# Mutating a minibinder against a class II aldolase domain

A surface that mixes exposed β-strands with nonpolar side chains poses two chemical problems at once. A binder must line up its backbone to hydrogen-bond with the strands, and it must cover the nonpolar groups without stranding polar atoms away from water. The site studied here, on a class II aldolase/adducin N-terminal domain-containing protein from Bacteroidota, was such a surface.

Target sequence: MRINDELIVITPSATDKGRMKWNEVGIMSLPGENLTPDLKPSIENALHINIYKKNRDISAIVHAHPVFASSFTAMNAQINTCLTAEARAICGQPKVVPYALMGTKELADIVAQYTAEADVLLLENHGILTTGSSLLQAFDKLEVLENAAKMTIIVELTGKKKELGRTRIQQLDKLFR

Starting 75-residue minibinder: GSSSSSARRRRRRLALIKRRLREEFGDDGEEEIEVVANAAATVAESKGMNDEEAENNAVRMLRLALKYDATVVIV

The predicted pose of the binder on its target:
């Protein structure tokens, strides 16, 4: 396999560090072959490869555990992306992926299905996954989502919410989504 | 030839990236800096990025890892 055409570079999370040293970077081929000397990819590496296999327009995936956004994966409440124009333009309407046991094919398959519908996903009782055509795009979605989650909590605590109206939301969706 | 030139380019790029990461994040994450710099250099080689793009990506990767406990996949 040529390195420039089908190289997947995967950095470990701090949570994965117990299974893989931080001084190691996972490199895998698109057929799922582990091209590094490490024994096994992390539990979540298969998830990421399956997403790419299903949606070839995706060039970057960020899976992360930002505290405020991740809290909404364990709430019966939604992150409000209608509080700022940037949140709506960058994150659209995030989708909630139903819970599945981590490290299973079920989780990998259902997450991959949802990446066809949205590029900002809340993985129920787990964390956040964003996708993009570049690391910058996926990174921006994560940071903007985390800020929107913080604002959602603050605004709900005040009881004085003022959202962008439906017409303004429709304009943002048409231009940026 | 090209093998030696490629190795020198990568080594120079790694030094630039590590300097940028230490400047942005201090010396506290030296293991993380090493990992992220190598990942960013590999991505830059694969995608034909210039040094500035590689440095900016490295900063994003390290920020994601330190602030959000993130896994980053780049294809």
């Amino acid at each position: 396999m040529r390195i420039n055409d089908e190289l997947i570079v995967i950095t470990p999370s701090a949570t994965d560090k117990g299974r893989m040293k931080w001084n190691e970077v996972g490199i895998m081929s698109l057929p799922g072959e582990n091209l590094t000397p490490d024994l096994k990819p992390s539990i979540e590496n298969a998830l990421h490869i399956n997403i790419y296999k299903k949606n070839r327009d995706i060039s970057a995936i960020v899976h992360a555990h930002p505290v405020f956004a991740s809290s909404f994966t364990a709430m019966n409440a939604q992150i409000n992306t209608c509080l700022t124009a940037e949140a709506r333009a960058i994150c659209g309407q995030p989708k909630v992926v139903p819970y599945a046991l981590m490290g299973t094919k079920e989780l990998a398959d259902i997450v991959a299905q949802y990446t066809a519908e949205a590029d900002v996903l809340l993985l129920e009782n787990h964390g956040i996954l964003t996708t993009g055509s570049s690391l910058l795009q996926a990174f921006d979605k994560l940071e903007v989502l985390e800020n929107a989650a913080k604002m959602t909590i603050i605004v709900e605590l005040t009881g004085k919410k003022k959202e962008l109206g439906r017409t303004r939301i429709q304009q943002l969706d048409k231009l940026f989504r | 030839g090209s093998s030696s030139s490629s190795a020198r380019r990568r080594r120079r790029r790694l030094a630039l990236i590590k300097r940028r990461l230490r400047e942005e994040f201090g010396d506290d994450g030296e293991e993380e800096i090493e990992v992220v710099a190598n990942a960013a250099a590999t991505v830059a080689e694969s995608k034909g990025m210039n040094d500035e793009e590689a440095e900016n990506n490295a900063v994003r990767m390290l920020r994601l890892a330190l602030k959000y406990d993130a896994t980053v996949v780049i294809v």

All structures and binding outcomes below were computed, and none was measured in the laboratory.

In the starting model, the binder's C-terminal strand, residues 71–74, paired with target V9, T11, I61 and H63. Binder helix 2 covered target W22, while helix 3 lay against target L135, L136 and F139. Each trial introduced mutations into the template, meaning the best design so far, and was compared with it.

## Trial 1: A70M and V73Y

The A70M/V73Y variant's predicted affinity sank far below the template's. Binder A70, in the loop before the strand, had touched target A64, and strand residue V73 had rested against target I10 and H48. The variant could not be placed reliably on the target. Both side chains grew, so crowding was plausible, but neither could be singled out.

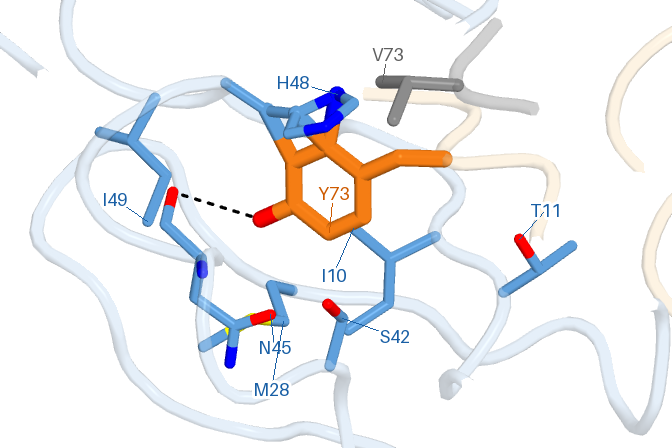
V73Y beside target I10, H48 and I49, with the old side chain gray, the new one orange and target residues blue. These views use one predicted model apiece and draw its polar contacts as dashes; only those that persist from model to model count as bonds in the text.

## Trial 2: G29Y

The binder was changed by G29Y, and predicted binding was impaired. Neither residue at this loop position made steady contact with the target. Elsewhere, binder K67 gained a salt bridge to target E143, while binder N57 and R60 left target L135. Glycine may have allowed a loop shape that tyrosine disfavored, but the contacts offered no clear explanation.

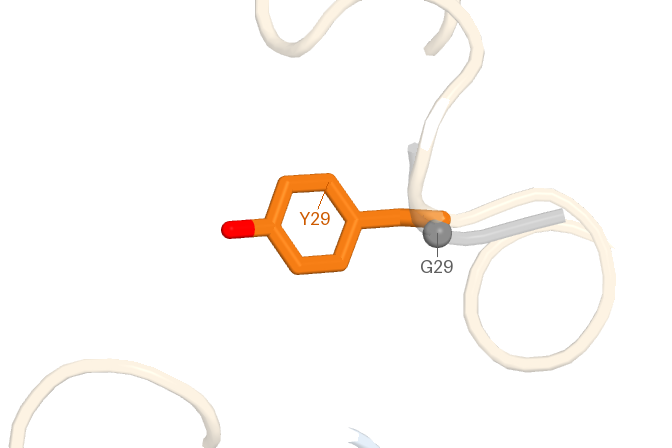
G29Y, with the old binder overlaid on the new pose and no target residue near enough to draw.

## Trial 3: V43W and A70Q

The verdict on V43W with A70Q was much poorer predicted binding. Binder V43, in helix 2, had touched target V9, and binder A70 had touched target A64. With a bulky indole and a longer, polar amide in their places, no dependable complex emerged. Either could have overfilled a close contact.

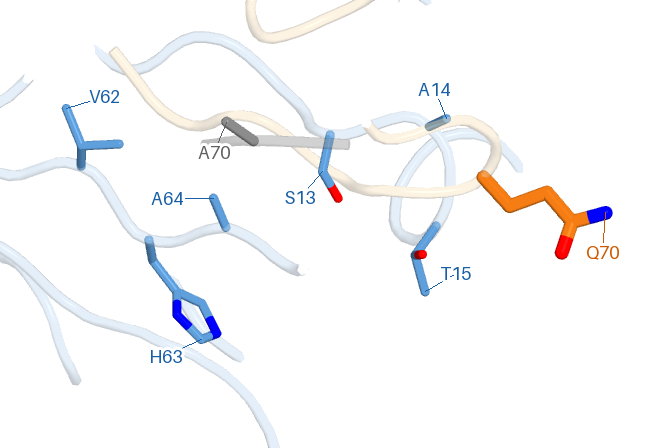
A70Q near target S13, H63 and A64, with the variant overlaid on the earlier pose.

## Trial 4: E31P, E45Y and S46M

Carrying E31P, E45Y and S46M, the binder formed a far weaker predicted interaction than the template. All three lay in helix 2, where the glutamates had no steady target partners and S46 only grazed target N4 and L7. The variant's placement was uncertain, which such sparse contacts did not explain. Proline lacks a backbone NH and might have disturbed the helix, though it was not tested alone.

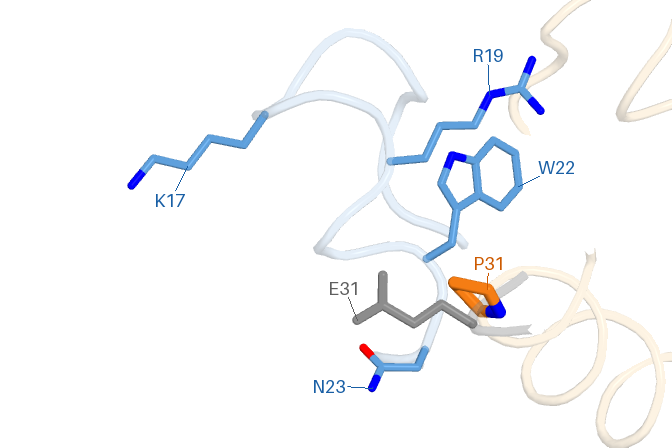
E31P with target R19, W22 and N23.

## Trial 5: E32F, T42R and Y68N

For E32F, T42R and Y68N together, the computed call was greatly weakened binding. In binder helix 2, E32 had leaned on target W22 and T42 had brushed target L7. Binder Y68, in helix 3, had contacted target P66 and L142 and hydrogen-bonded to E143. No convincing arrangement was found for the variant. Asparagine lacks tyrosine's reach and aromatic surface, a likely cost, although the other mutations may have contributed.

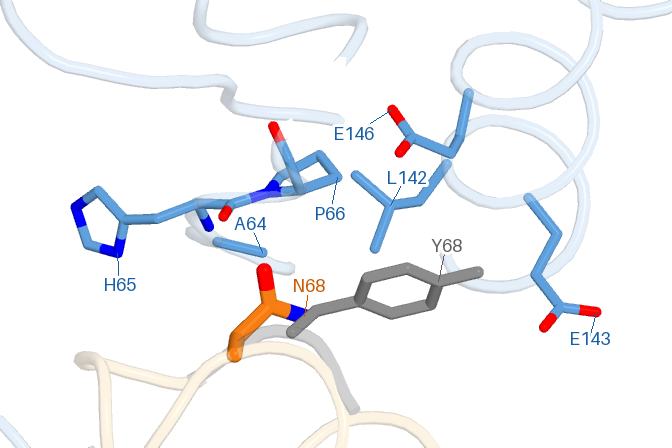
Y68N near target P66, L142 and E143, with the variant overlaid on the earlier pose.

## Trial 6: V35L, V43A and A70L

The V35L/V43A/A70L variant was predicted to be a much worse binder than the template. In helix 2, binder V35 had touched target W22, N23 and V25, and V43 had touched target V9. Although every replacement was nonpolar, the complex could not be modelled with confidence. This was also another enlargement of binder A70 beside target A64, suggesting limited room there without proving it.

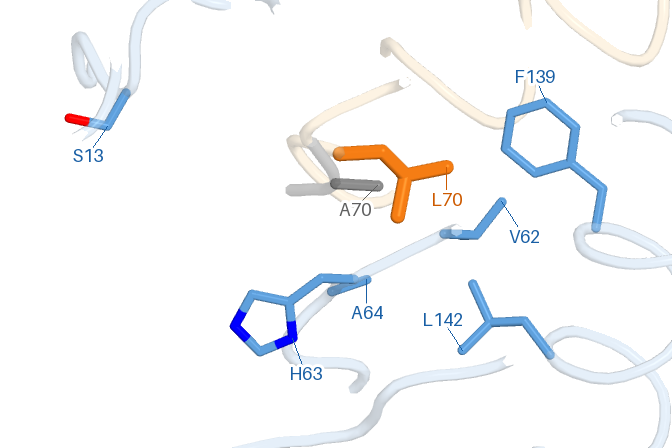
A70L among target V62, A64 and F139.

## Trial 7: S46L, T71R and V72H

With S46L, T71R and V72H, predicted affinity fell far below the template's. Binder S46 had been peripheral, but the backbones of T71 and V72 had paired with target H63 and T11, respectively. The variant found no trustworthy position. Threonine and valine are β-branched and favor extended backbones, so replacing both may have undermined the strand.

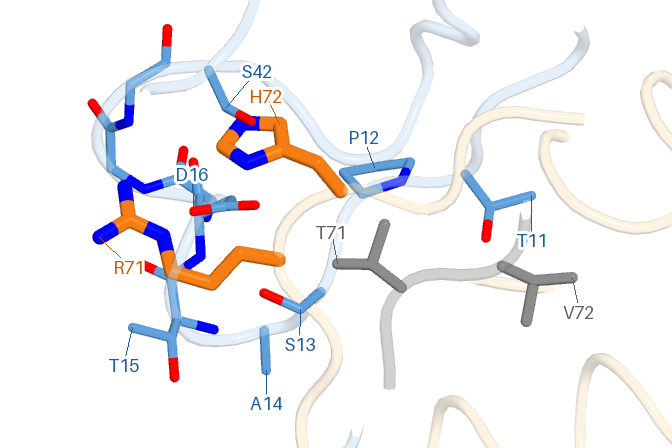
T71R and V72H near target T11, P12 and S13, with the variant overlaid on the earlier pose.

## Trial 8: E32Q

The binder was changed by E32Q, and predicted binding was enhanced. In helix 2, the glutamate had simply lain against target W22. Glutamine kept that contact, reached target V25, I27 and T36, and hydrogen-bonded to the backbone of target W22 and V25. Its neutral amide can donate hydrogen bonds to carbonyls, which a carboxylate cannot, and is less costly to bury. This probably accounted for the gain.

The pose also shifted: binder L21 met target W22 and binder F25 paired with the backbone of target M20, while binder N57 and R60 lost target L135. The E32Q variant became the template.

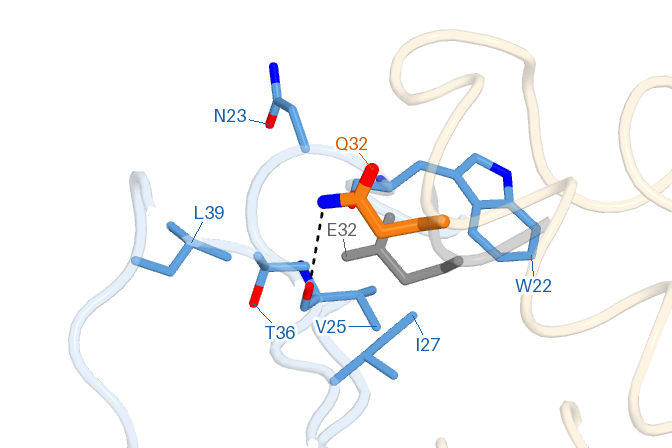
E32Q with target W22, V25, I27 and T36, with the old binder overlaid on the new pose.

## Trial 9: E30Q, Y68D and V72I

The outcome for E30Q, Y68D and V72I was much poorer predicted binding. Binder E30, in helix 2, had no steady partner. Binder Y68 had covered target F139 and L142 and hydrogen-bonded to E143, while V72 had touched target L135 and F139. The variant's binding mode was unresolved. Aspartate would remove the ring and bring a negative charge toward target E143, making Y68D the likeliest, though unproven, cause.

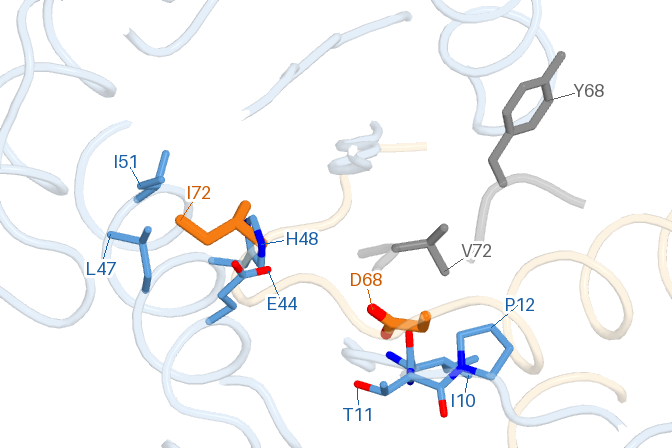
V72I and Y68D, with target I10, T11 and H48 drawn and the variant overlaid on the earlier pose.

## Trial 10: R60Y

Carrying R60Y, the binder formed a far weaker predicted interaction than the template. Arginine and tyrosine at this helix 3 position both touched target L136, and the only noted loss was between binder A65 and target P12. These small differences did not explain so large a drop.

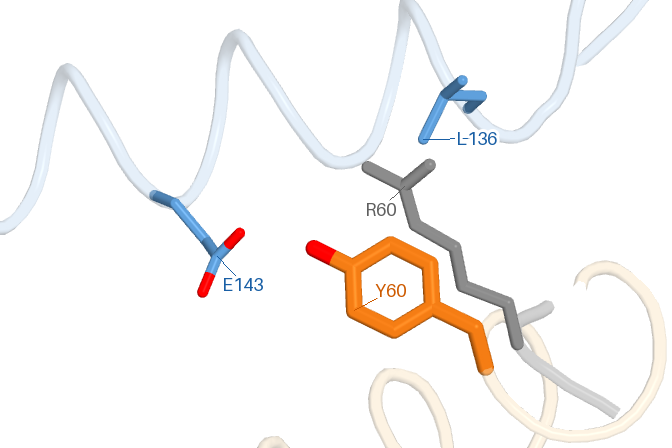
R60Y with target L136 and E143.

## Trial 11: I33L, V36G and V72E

For I33L, V36G and V72E, the computed call was severely weakened binding. Binder I33 and V36 had both pressed against target W22 from helix 2, and V72 had contacted target L135 and F139. No reliable docking was obtained. Glycine removes packing surface and destabilizes helices, while glutamate would put a charge against nonpolar groups. Either could have been responsible.

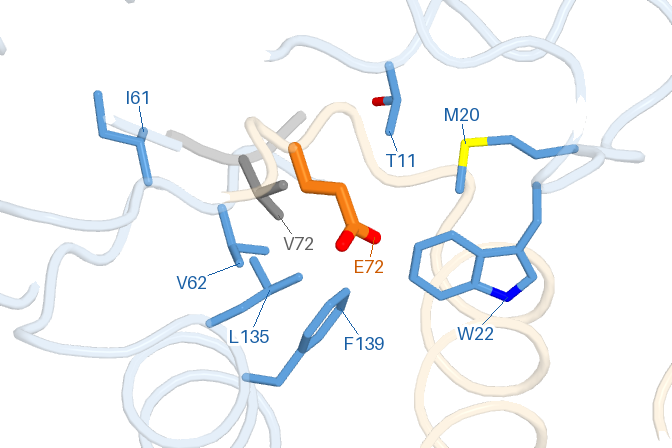
V72E among target V62, L135 and F139.

## Trial 12: R60Y, K67R and V73S

The R60Y/K67R/V73S variant was predicted to be a better binder than the template. Binder Y60 now covered target L135 and F139 as well as L136, and R67 preserved the lysine's salt bridge to target E143. Binder V73 had lain against target L7, H48 and I61. Serine kept the backbone pairing with I61 and added hydrogen bonds to target H48 and Y52, polar partners that suit a small hydroxyl.

The pose moved, returning binder V35 to target W22 and V25 but breaking binder F25's contacts with target M20. Because R60Y alone had fared badly, the gain presumably depended on K67R, V73S or the combination. All three were carried forward in the new template.

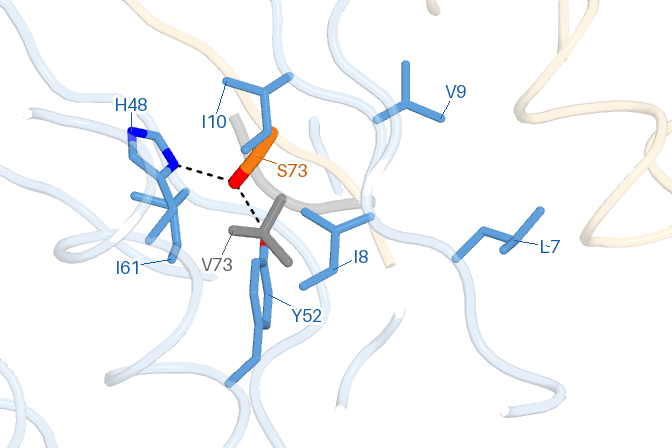
V73S with target I10, H48, Y52 and I61.

## Trial 13: M61S and V72I

The M61S/V72I variant's predicted affinity rose above the template's. In helix 3, binder S61 still touched target L135, as methionine had. In the strand, V72 had touched target L135, whereas I72 also reached target I10, V62 and F139, and its backbone partner changed from target T11 to I10. The pose shifted, restoring binder L21 to target W22 and binder F25 to target M20.

Isoleucine keeps β-branching while adding nonpolar surface, and the smaller serine may have made room for it. V72I had also been present in the poorly scoring trial 9, so its value could not be separated from its companions. Both mutations entered the template.

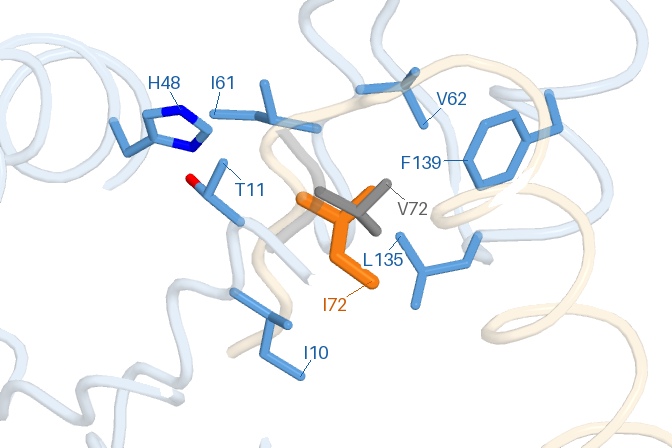
V72I among target I10, V62, L135 and F139.

## Trial 14: S61M and V75R

The binder was changed by S61M and V75R, and predicted binding was greatly impaired. The restored methionine still touched target L135. The binder's terminal V75 had nestled against target R2, L7, Y52 and S59, pairing with the backbone of I3 and S59. In a shifted pose, arginine instead contacted target E6 and hydrogen-bonded to the backbone of target R56 and I58, close to R56's positive charge. Lost pairing and repulsion plausibly outweighed the new bonds, though S61M may have shared the blame.

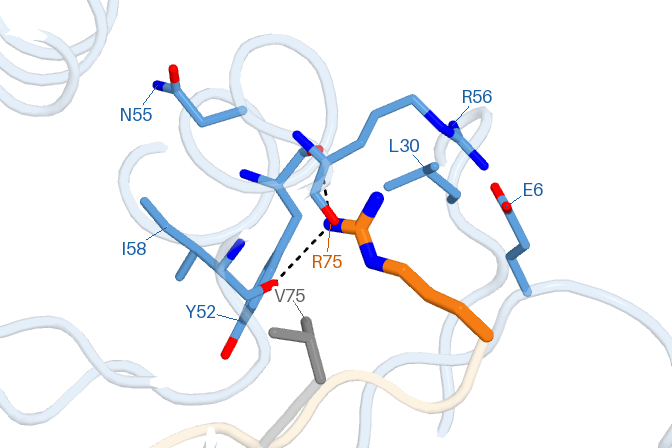
V75R near target E6, Y52, R56 and I58, with the old binder overlaid on the new pose.

## Trial 15: S6A

The verdict on S6A was essentially unchanged predicted binding. Neither residue at this helix 1 position engaged the target steadily, and the loss of binder T42's contact with target I3 had little apparent effect. The template was retained.

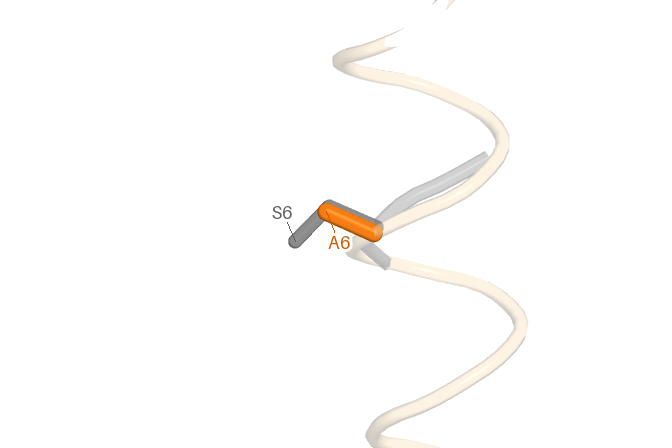
S6A, with the old binder overlaid on the new pose and no target residue within drawing range.

## Trial 16: S61M, I74V and V75R

Carrying S61M, I74V and V75R, the binder formed a far weaker predicted interaction than the template. Binder M61 again touched target L135. Binder I74 had contacted target A60 and L135, but the shorter valine lost both, and its backbone partner slipped from target I8 to L7. Binder R75 touched only target E6, and the displaced binder lost its helix 2 contacts with target I3. As in trial 14, the strand's end appeared to have lost its anchorage, and the template was kept.

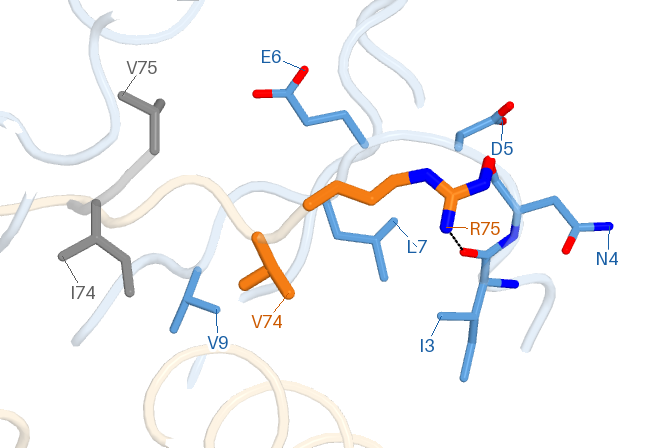
I74V and V75R near target I3, E6 and L7, with the old binder overlaid on the new pose.

## The resulting design

The best design came from trial 13 and carried E32Q, R60Y, M61S, K67R, V72I and V73S. It was predicted to bind far better than the starting design, with a confidently modelled interface.

Final sequence: GSSSSSARRRRRRLALIKRRLREEFGDDGEEQIEVVANAAATVAESKGMNDEEAENNAVYSLRLALRYDATISIV

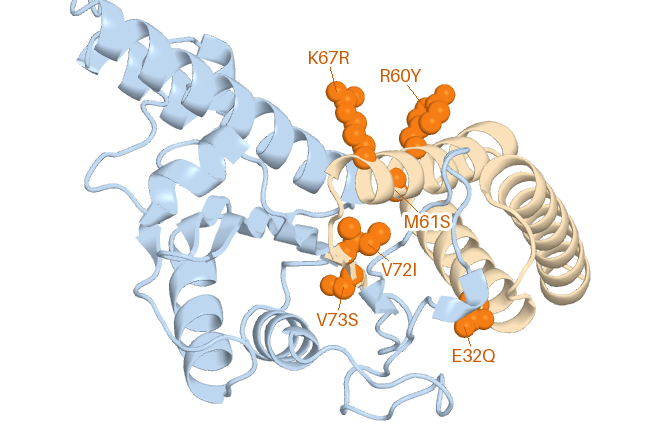
The whole final complex, with the target pale blue, the binder pale orange and side chains changed from the start as orange spheres.

## What this target wants from a binder

The predictions favored a binder strand at positions 71–74 paired with target I8, I10, I61 and H63. Its preferred side chains were threonine at 71, isoleucines at 72 and 74 against the nonpolar patch around target L135, and serine at 73 bonding to target H48 and Y52. A compact valine at 75 closed the strand near target L7 and S59.

Around target W22, they favored nonpolar binder residues L21, F25, I33, V36 and L62, with a neutral amide at 32 to meet the target backbone. Q32 was the only gain isolated by a single mutation. In helix 3, binder L64, A65 and Y68 covered target F139, with Y68 also bonding to E143, and the small S61 touched target L135. Binder Y60 and R67 made no steady contacts in the final model, so their roles remained uncertain.

The predictions disfavored tyrosine at binder position 29, and at 60 when introduced alone. They also disfavored variants that enlarged A70, replaced Y68 with a short polar residue, or put charged or bulky side chains at 71–73 or arginine at 75, although these changes were tested only in combinations.